The target is large ribosomal subunit protein uL22 from Desulfatibacillum aliphaticivorans.

Target sequence: MQVKATAKYMRVSPQKVRKVADAVKGKPVEAGLNVLQFMPQKSAAMIAKVIRSAVANAEVGGVDVDDLVIKGVIADQGPTLKRFRARAQGRGARILKRTSHITVVLEQ

Starting nanobody, numbered sequentially along the chain: QGQLVESGGGLVQPGGSLRLSCADAGSSFSESPLAWYRQAPGKERELVARILPDGRTNYADFVKGRFTISRDNAKSTLYLQMNSLKPEDTAMYYCARLDIGMYSITRYWGQGTRVTVSA

All structures, and every gain or loss in binding, are computed predictions that no experiment has checked.

The first mutant, M102E, leaves the modelled interaction about the same. Neither it nor the starting nanobody can be placed reliably on the target, so there are no contacts to compare for this CDR3 change. The start remains the reference, meaning the best design so far, on which each new mutant is built.

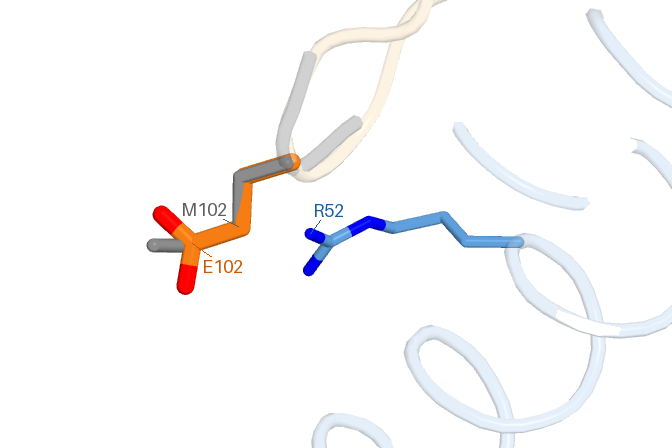
Binder change M102E near target R52, with the old side chain gray, the new one orange and the target blue. Dashes in these pictures mark polar contacts in a single prediction; a bond that most other predictions lack is treated as absent in the text.

E31I, in CDR1, also makes no real difference to the modelled interaction. Trading an acid for a hydrophobic side chain leaves the placement uncertain, and the change is dropped.

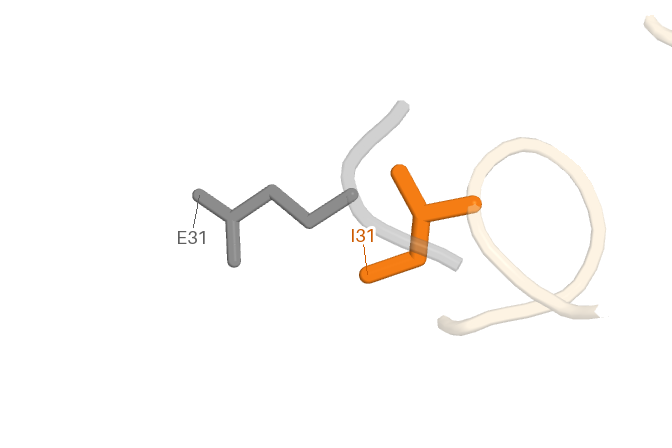
Binder change E31I, with no target residue close enough to draw.

With P33I, the modelled interaction gets stronger. The nanobody now has a defined position, with its CDR1 residue I33 against E59 on a target helix. Isoleucine may cover the nonpolar stem of that glutamate, and removing proline may also free the backbone. This mutant becomes the reference.

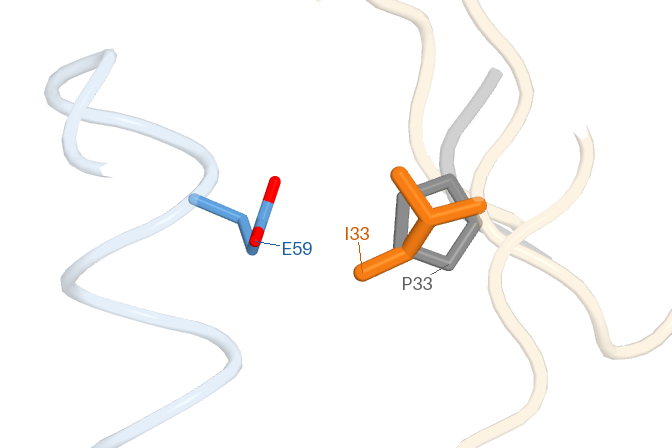
Binder change P33I beside target E59.

R56K+L98Y+R107L makes the modelled interaction much weaker. In the reference, binder R56 rests on target V60, binder L98 lies against target E59 and V65, and binder R107 forms salt bridges with target E59 and D64. The mutant has no reliable placement and is discarded. Losing the charge pairs is a plausible cause, but the three changes cannot be separated.

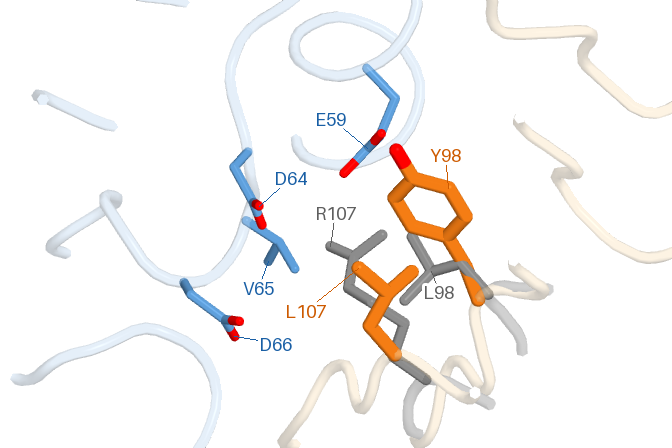
Binder changes R107L and L98Y, overlaid on the reference pose, with target E59, D64, V65 and D66.

I105W greatly weakens the modelled interaction. Binder I105, in CDR3, sits against the hydrophobic target residues L33 and V65, and with tryptophan there the complex is no longer well defined. The indole is probably too large for this patch, and isoleucine stays.

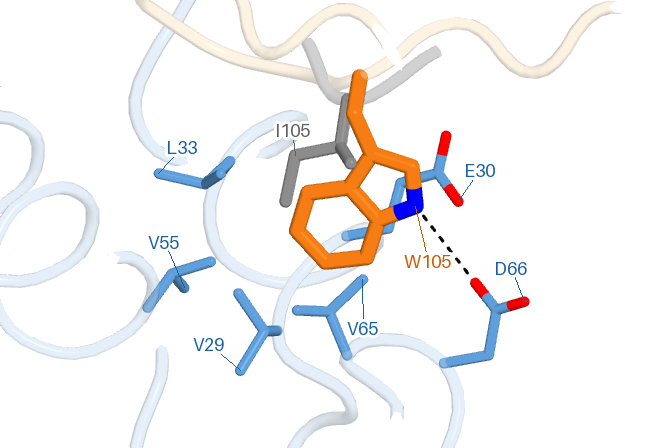
Binder change I105W among target V29, E30, L33, V55, V65 and D66.

M102E, now made alongside I33, strengthens the modelled interaction and is carried forward. The methionine only grazes target L33, A45, A48 and R52, whereas E102 makes a backbone hydrogen bond to target R52. A negative charge near that arginine may help too. The same change did nothing in the starting design, so its value depends on the rest of the binder.

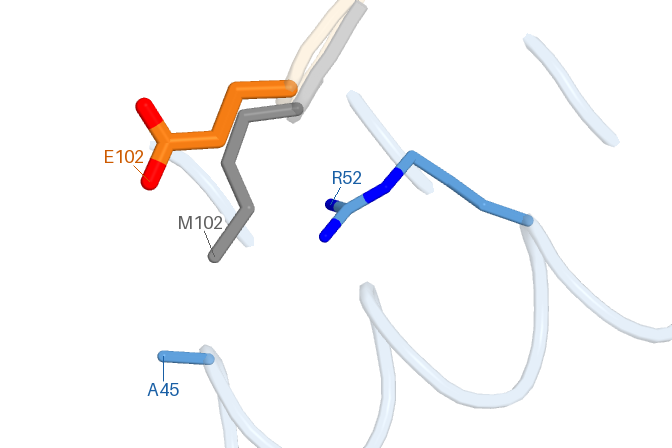
Binder change M102E with target A45 and R52.

Under L52F, the modelled interaction gets much weaker. Binder L52, in CDR2, contacts target V60, and the phenylalanine mutant finds no dependable position. The ring may be hard to accommodate among its present neighbours. The reference is unchanged.

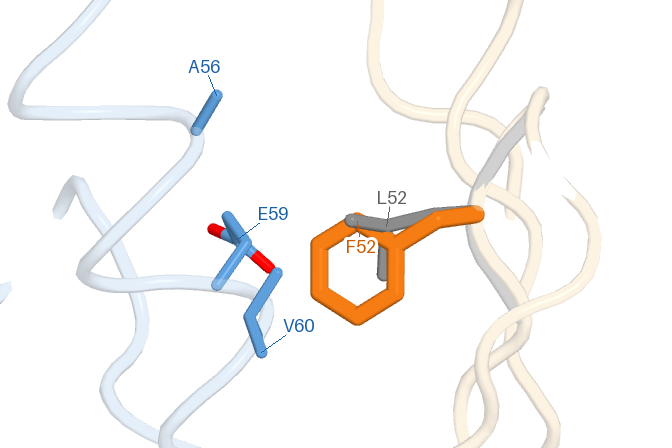
Binder change L52F, overlaid on the reference pose, with target A56, E59 and V60.

S104G weakens the modelled interaction sharply and is not kept. Binder S104 only brushes target L33, so its contacts do not explain why the placement becomes uncertain. One possibility is that glycine makes CDR3 too flexible.

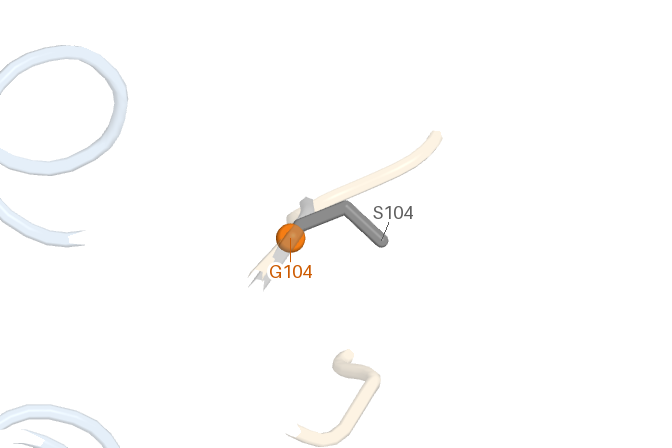
Binder change S104G, with no target residue near enough to show.

L52Y+R56Y+I100F gives a far weaker modelled interaction. Before the changes, binder L52 contacts target V60, binder R56 just reaches it, and binder I100 lies on target R52 and V55. Afterwards no clear arrangement emerges. Three new rings may crowd the interface, though none can be blamed individually, and all are dropped.

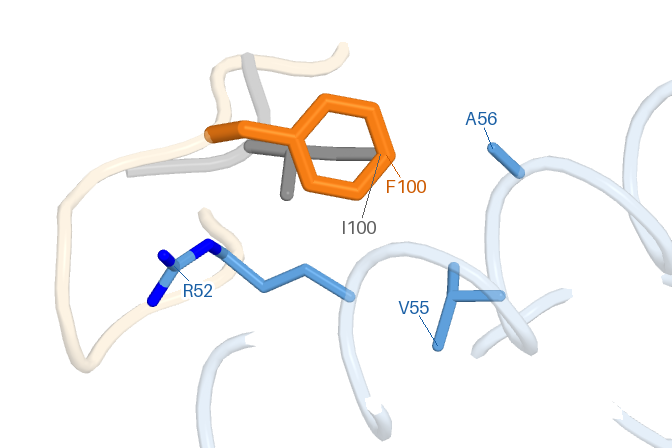
Binder change I100F with target R52, V55 and A56.

With N58I+Y103F+I105V, the modelled interaction gets much stronger. Binder position 58 exchanges a hydrogen bond to the backbone of target V60 for packing against that residue. Binder F103 keeps the tyrosine's contacts with target L36, Q37 and A48 and adds A45. Binder V105 retains target L33, V55 and V65 and adds E30.

Elsewhere, binder Y37 now meets target D64, and binder L47 meets target G62. Trimming a hydroxyl and a carbon from CDR3 may let the nanobody settle closer on these largely nonpolar helices, but the credit belongs to the set. All three changes enter the reference.

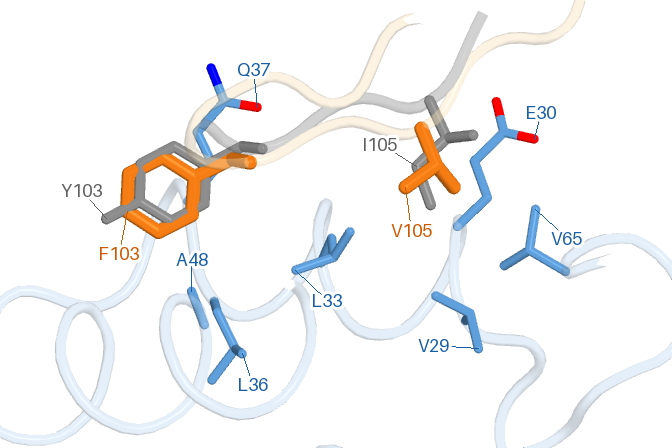
Binder changes Y103F and I105V with target V29, E30, L33, L36, Q37, A48 and V65.

R50A+L98T+I100L leaves the modelled interaction much weaker. Binder R50 lies along target E59, hydrogen bonds to its backbone and forms salt bridges with target E59 and D64, while alanine keeps no stable contact. Binder T98 replaces packing on target E59 and V65 with a hydrogen bond to E59, and binder L100 keeps target V55 but loses R52.

Binder Y37 also shifts from target D64 to E59, and binder L52 leaves target V60. A few new contacts elsewhere do not compensate. Removing the arginine is a likely contributor, although it is not tested alone. The reference stands.

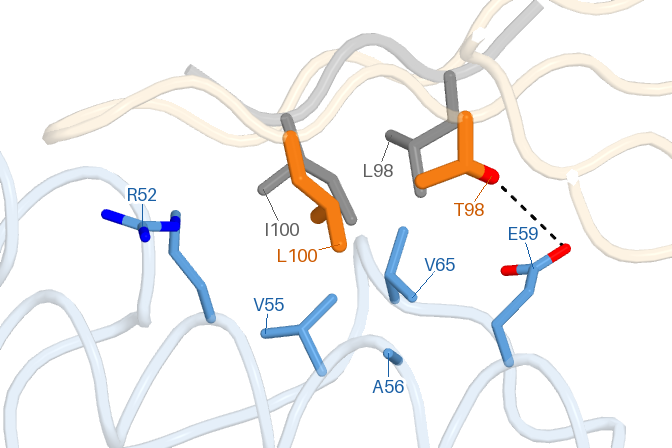
Binder changes I100L and L98T with target R52, V55, A56, E59 and V65.

S28T has essentially no effect on the modelled interaction. Neither side chain at this CDR1 position has a lasting contact with the target, and serine stays.

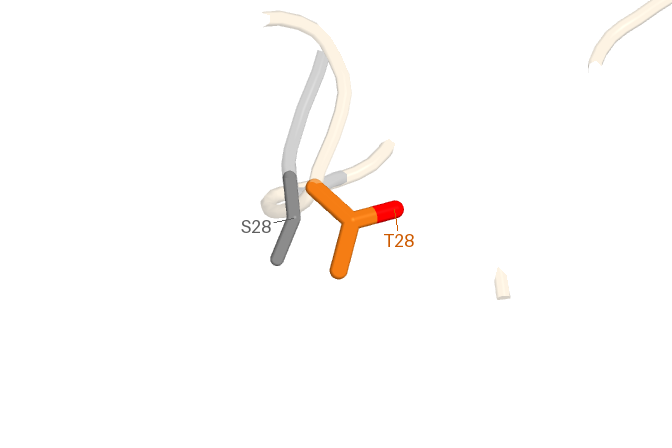
Binder change S28T, with no target residue within drawing range.

L52F+R56S+T106R strengthens the modelled interaction and becomes the reference. Binder T106 has no stable partner, but R106 forms a salt bridge with target E30. Binder F52 covers target E59 as well as V60, and S56 gives up the arginine's faint contact with V60. Binder V105 gains target V29 and binder R107 gains packing on target D66, while binder I58 and I100 lose target V60 and V55, respectively.

Recall that L52F alone was strongly unfavourable. The smaller residue at 56 may make room for the ring, or the changes adopted in between may have altered the fit. This mutant cannot distinguish those explanations.

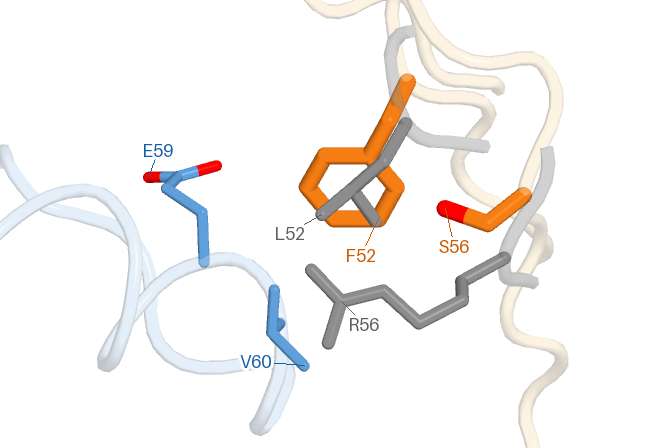
Binder changes L52F and R56S with target E59 and V60.

When S28T is made in this reference, the modelled interaction again holds level. The position still does not engage the target, and the change is left out.

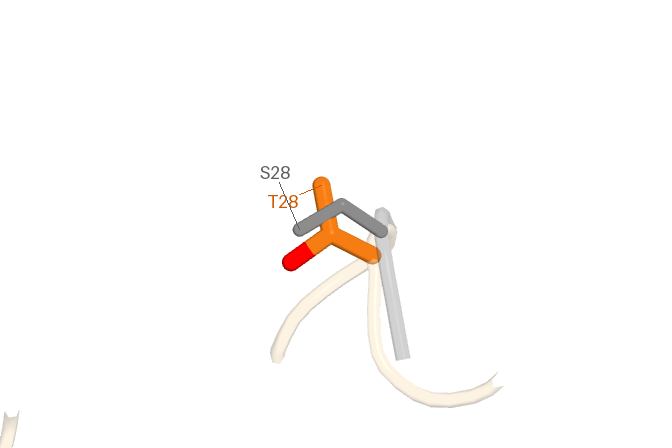
Binder change S28T, with no target residue close enough to appear.

F52Y makes the modelled interaction far weaker. Binder F52 lies against target E59 and V60, and adding a hydroxyl leaves the complex without a reliable arrangement. The polar group may be buried without a partner, or simply lack room. Phenylalanine is retained.

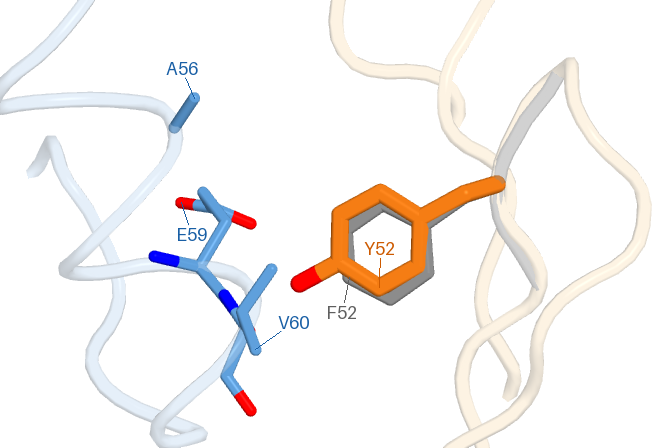
Binder change F52Y, overlaid on the reference pose, with target A56, E59 and V60.

After R50K+V105K+R107N, the modelled interaction is much weaker. Binder R50 and R107 both pair with target E59 and D64, and R107 also with D66, while binder V105 sits among target V29, E30, L33 and V65. The mutant cannot be placed with confidence and is discarded. Lysine at 50 keeps the charge but lacks arginine's broad hydrogen-bonding group, asparagine removes a charge, and lysine at 105 brings one into a mostly nonpolar patch. Any of these could contribute.

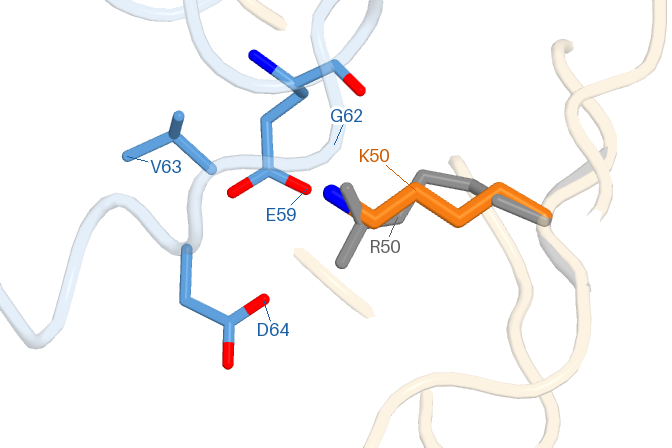
Binder change R50K, overlaid on the reference pose, with target E59, G62, V63 and D64.

I100D greatly weakens the modelled interaction. Binder I100 rests on target R52, so an acid might seem a natural partner, yet the placement becomes uncertain. The contact probably relies on the arginine's hydrocarbon stem more than its charge. Isoleucine stays.

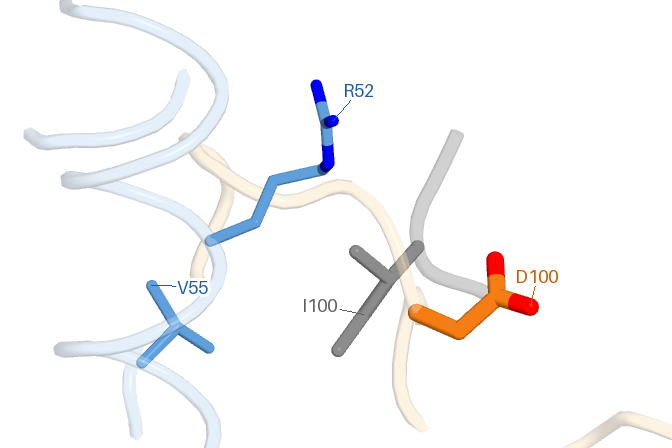
Binder change I100D, overlaid on the reference pose, with target R52 and V55.

With I100Y, the modelled interaction again gets much weaker. The tyrosine leaves target R52, contacts target V55 and hydrogen bonds to the backbone of target A56, while binder V105 loses target V29 and E30. The larger ring seems to gain its hydrogen bond at the cost of the fit further along CDR3, and it is not kept.

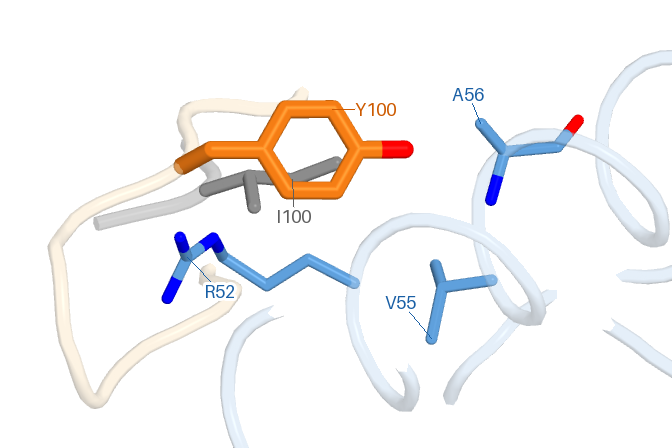
Binder change I100Y with target R52, V55 and A56.

F103Y+V105I+R106T, which restores three starting residues, makes the modelled interaction weaker. Binder Y103 loses target A45, binder I105 gains target V55 but loses V29 and E30, and binder T106 cannot keep the salt bridge to target E30. This agrees with the earlier gains without isolating any one change, and the reference stands.

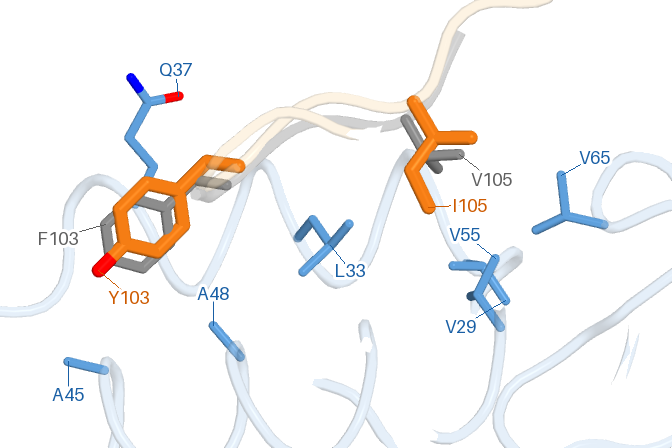
Binder changes F103Y and V105I with target V29, L33, Q37, A45, A48, V55 and V65.

The best design overall is therefore P33I+L52F+R56S+N58I+M102E+Y103F+I105V+T106R, with a confidently predicted interface and a modelled interaction far stronger than at the start.

Final sequence: QGQLVESGGGLVQPGGSLRLSCADAGSSFSESILAWYRQAPGKERELVARIFPDGSTIYADFVKGRFTISRDNAKSTLYLQMNSLKPEDTAMYYCARLDIGEFSVRRYWGQGTRVTVSA

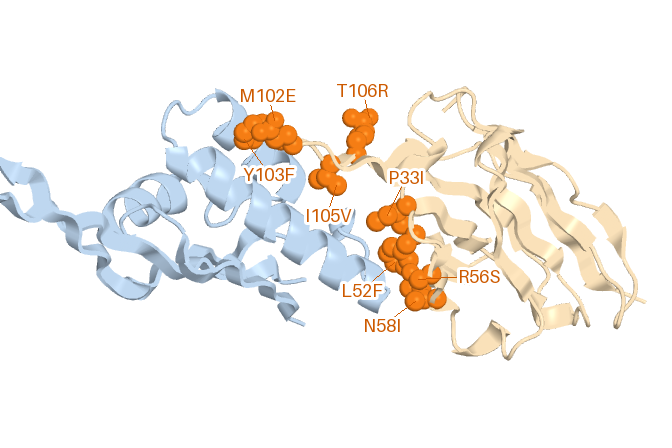
The whole final complex, with the target pale blue, the binder pale orange and side chains that differ from the start as orange spheres.

Against this target, the predictions favor a binder that answers the acidic residues with arginine: R50 and R107 for target E59 and D64, R107 also for D66, and R106 for E30. Binder Y37 adds a hydrogen bond to target D64, and binder E102 a backbone hydrogen bond to target R52. They also favor closely sized hydrophobic side chains on the helices. Binder I33, F52 and L98 surround target E59, binder I100 rests on target R52, binder F103 covers target L36, Q37, A45 and A48, and binder V105 fits among target V29, L33 and V65.

The single changes they disfavor are tryptophan at binder position 105, aspartate or tyrosine at 100, tyrosine at 52 and glycine at 104. Phenylalanine at 52 is favored only in company with other changes. Every combination that replaces binder R50 or R107 is predicted to bind much more weakly, so both arginines are best kept.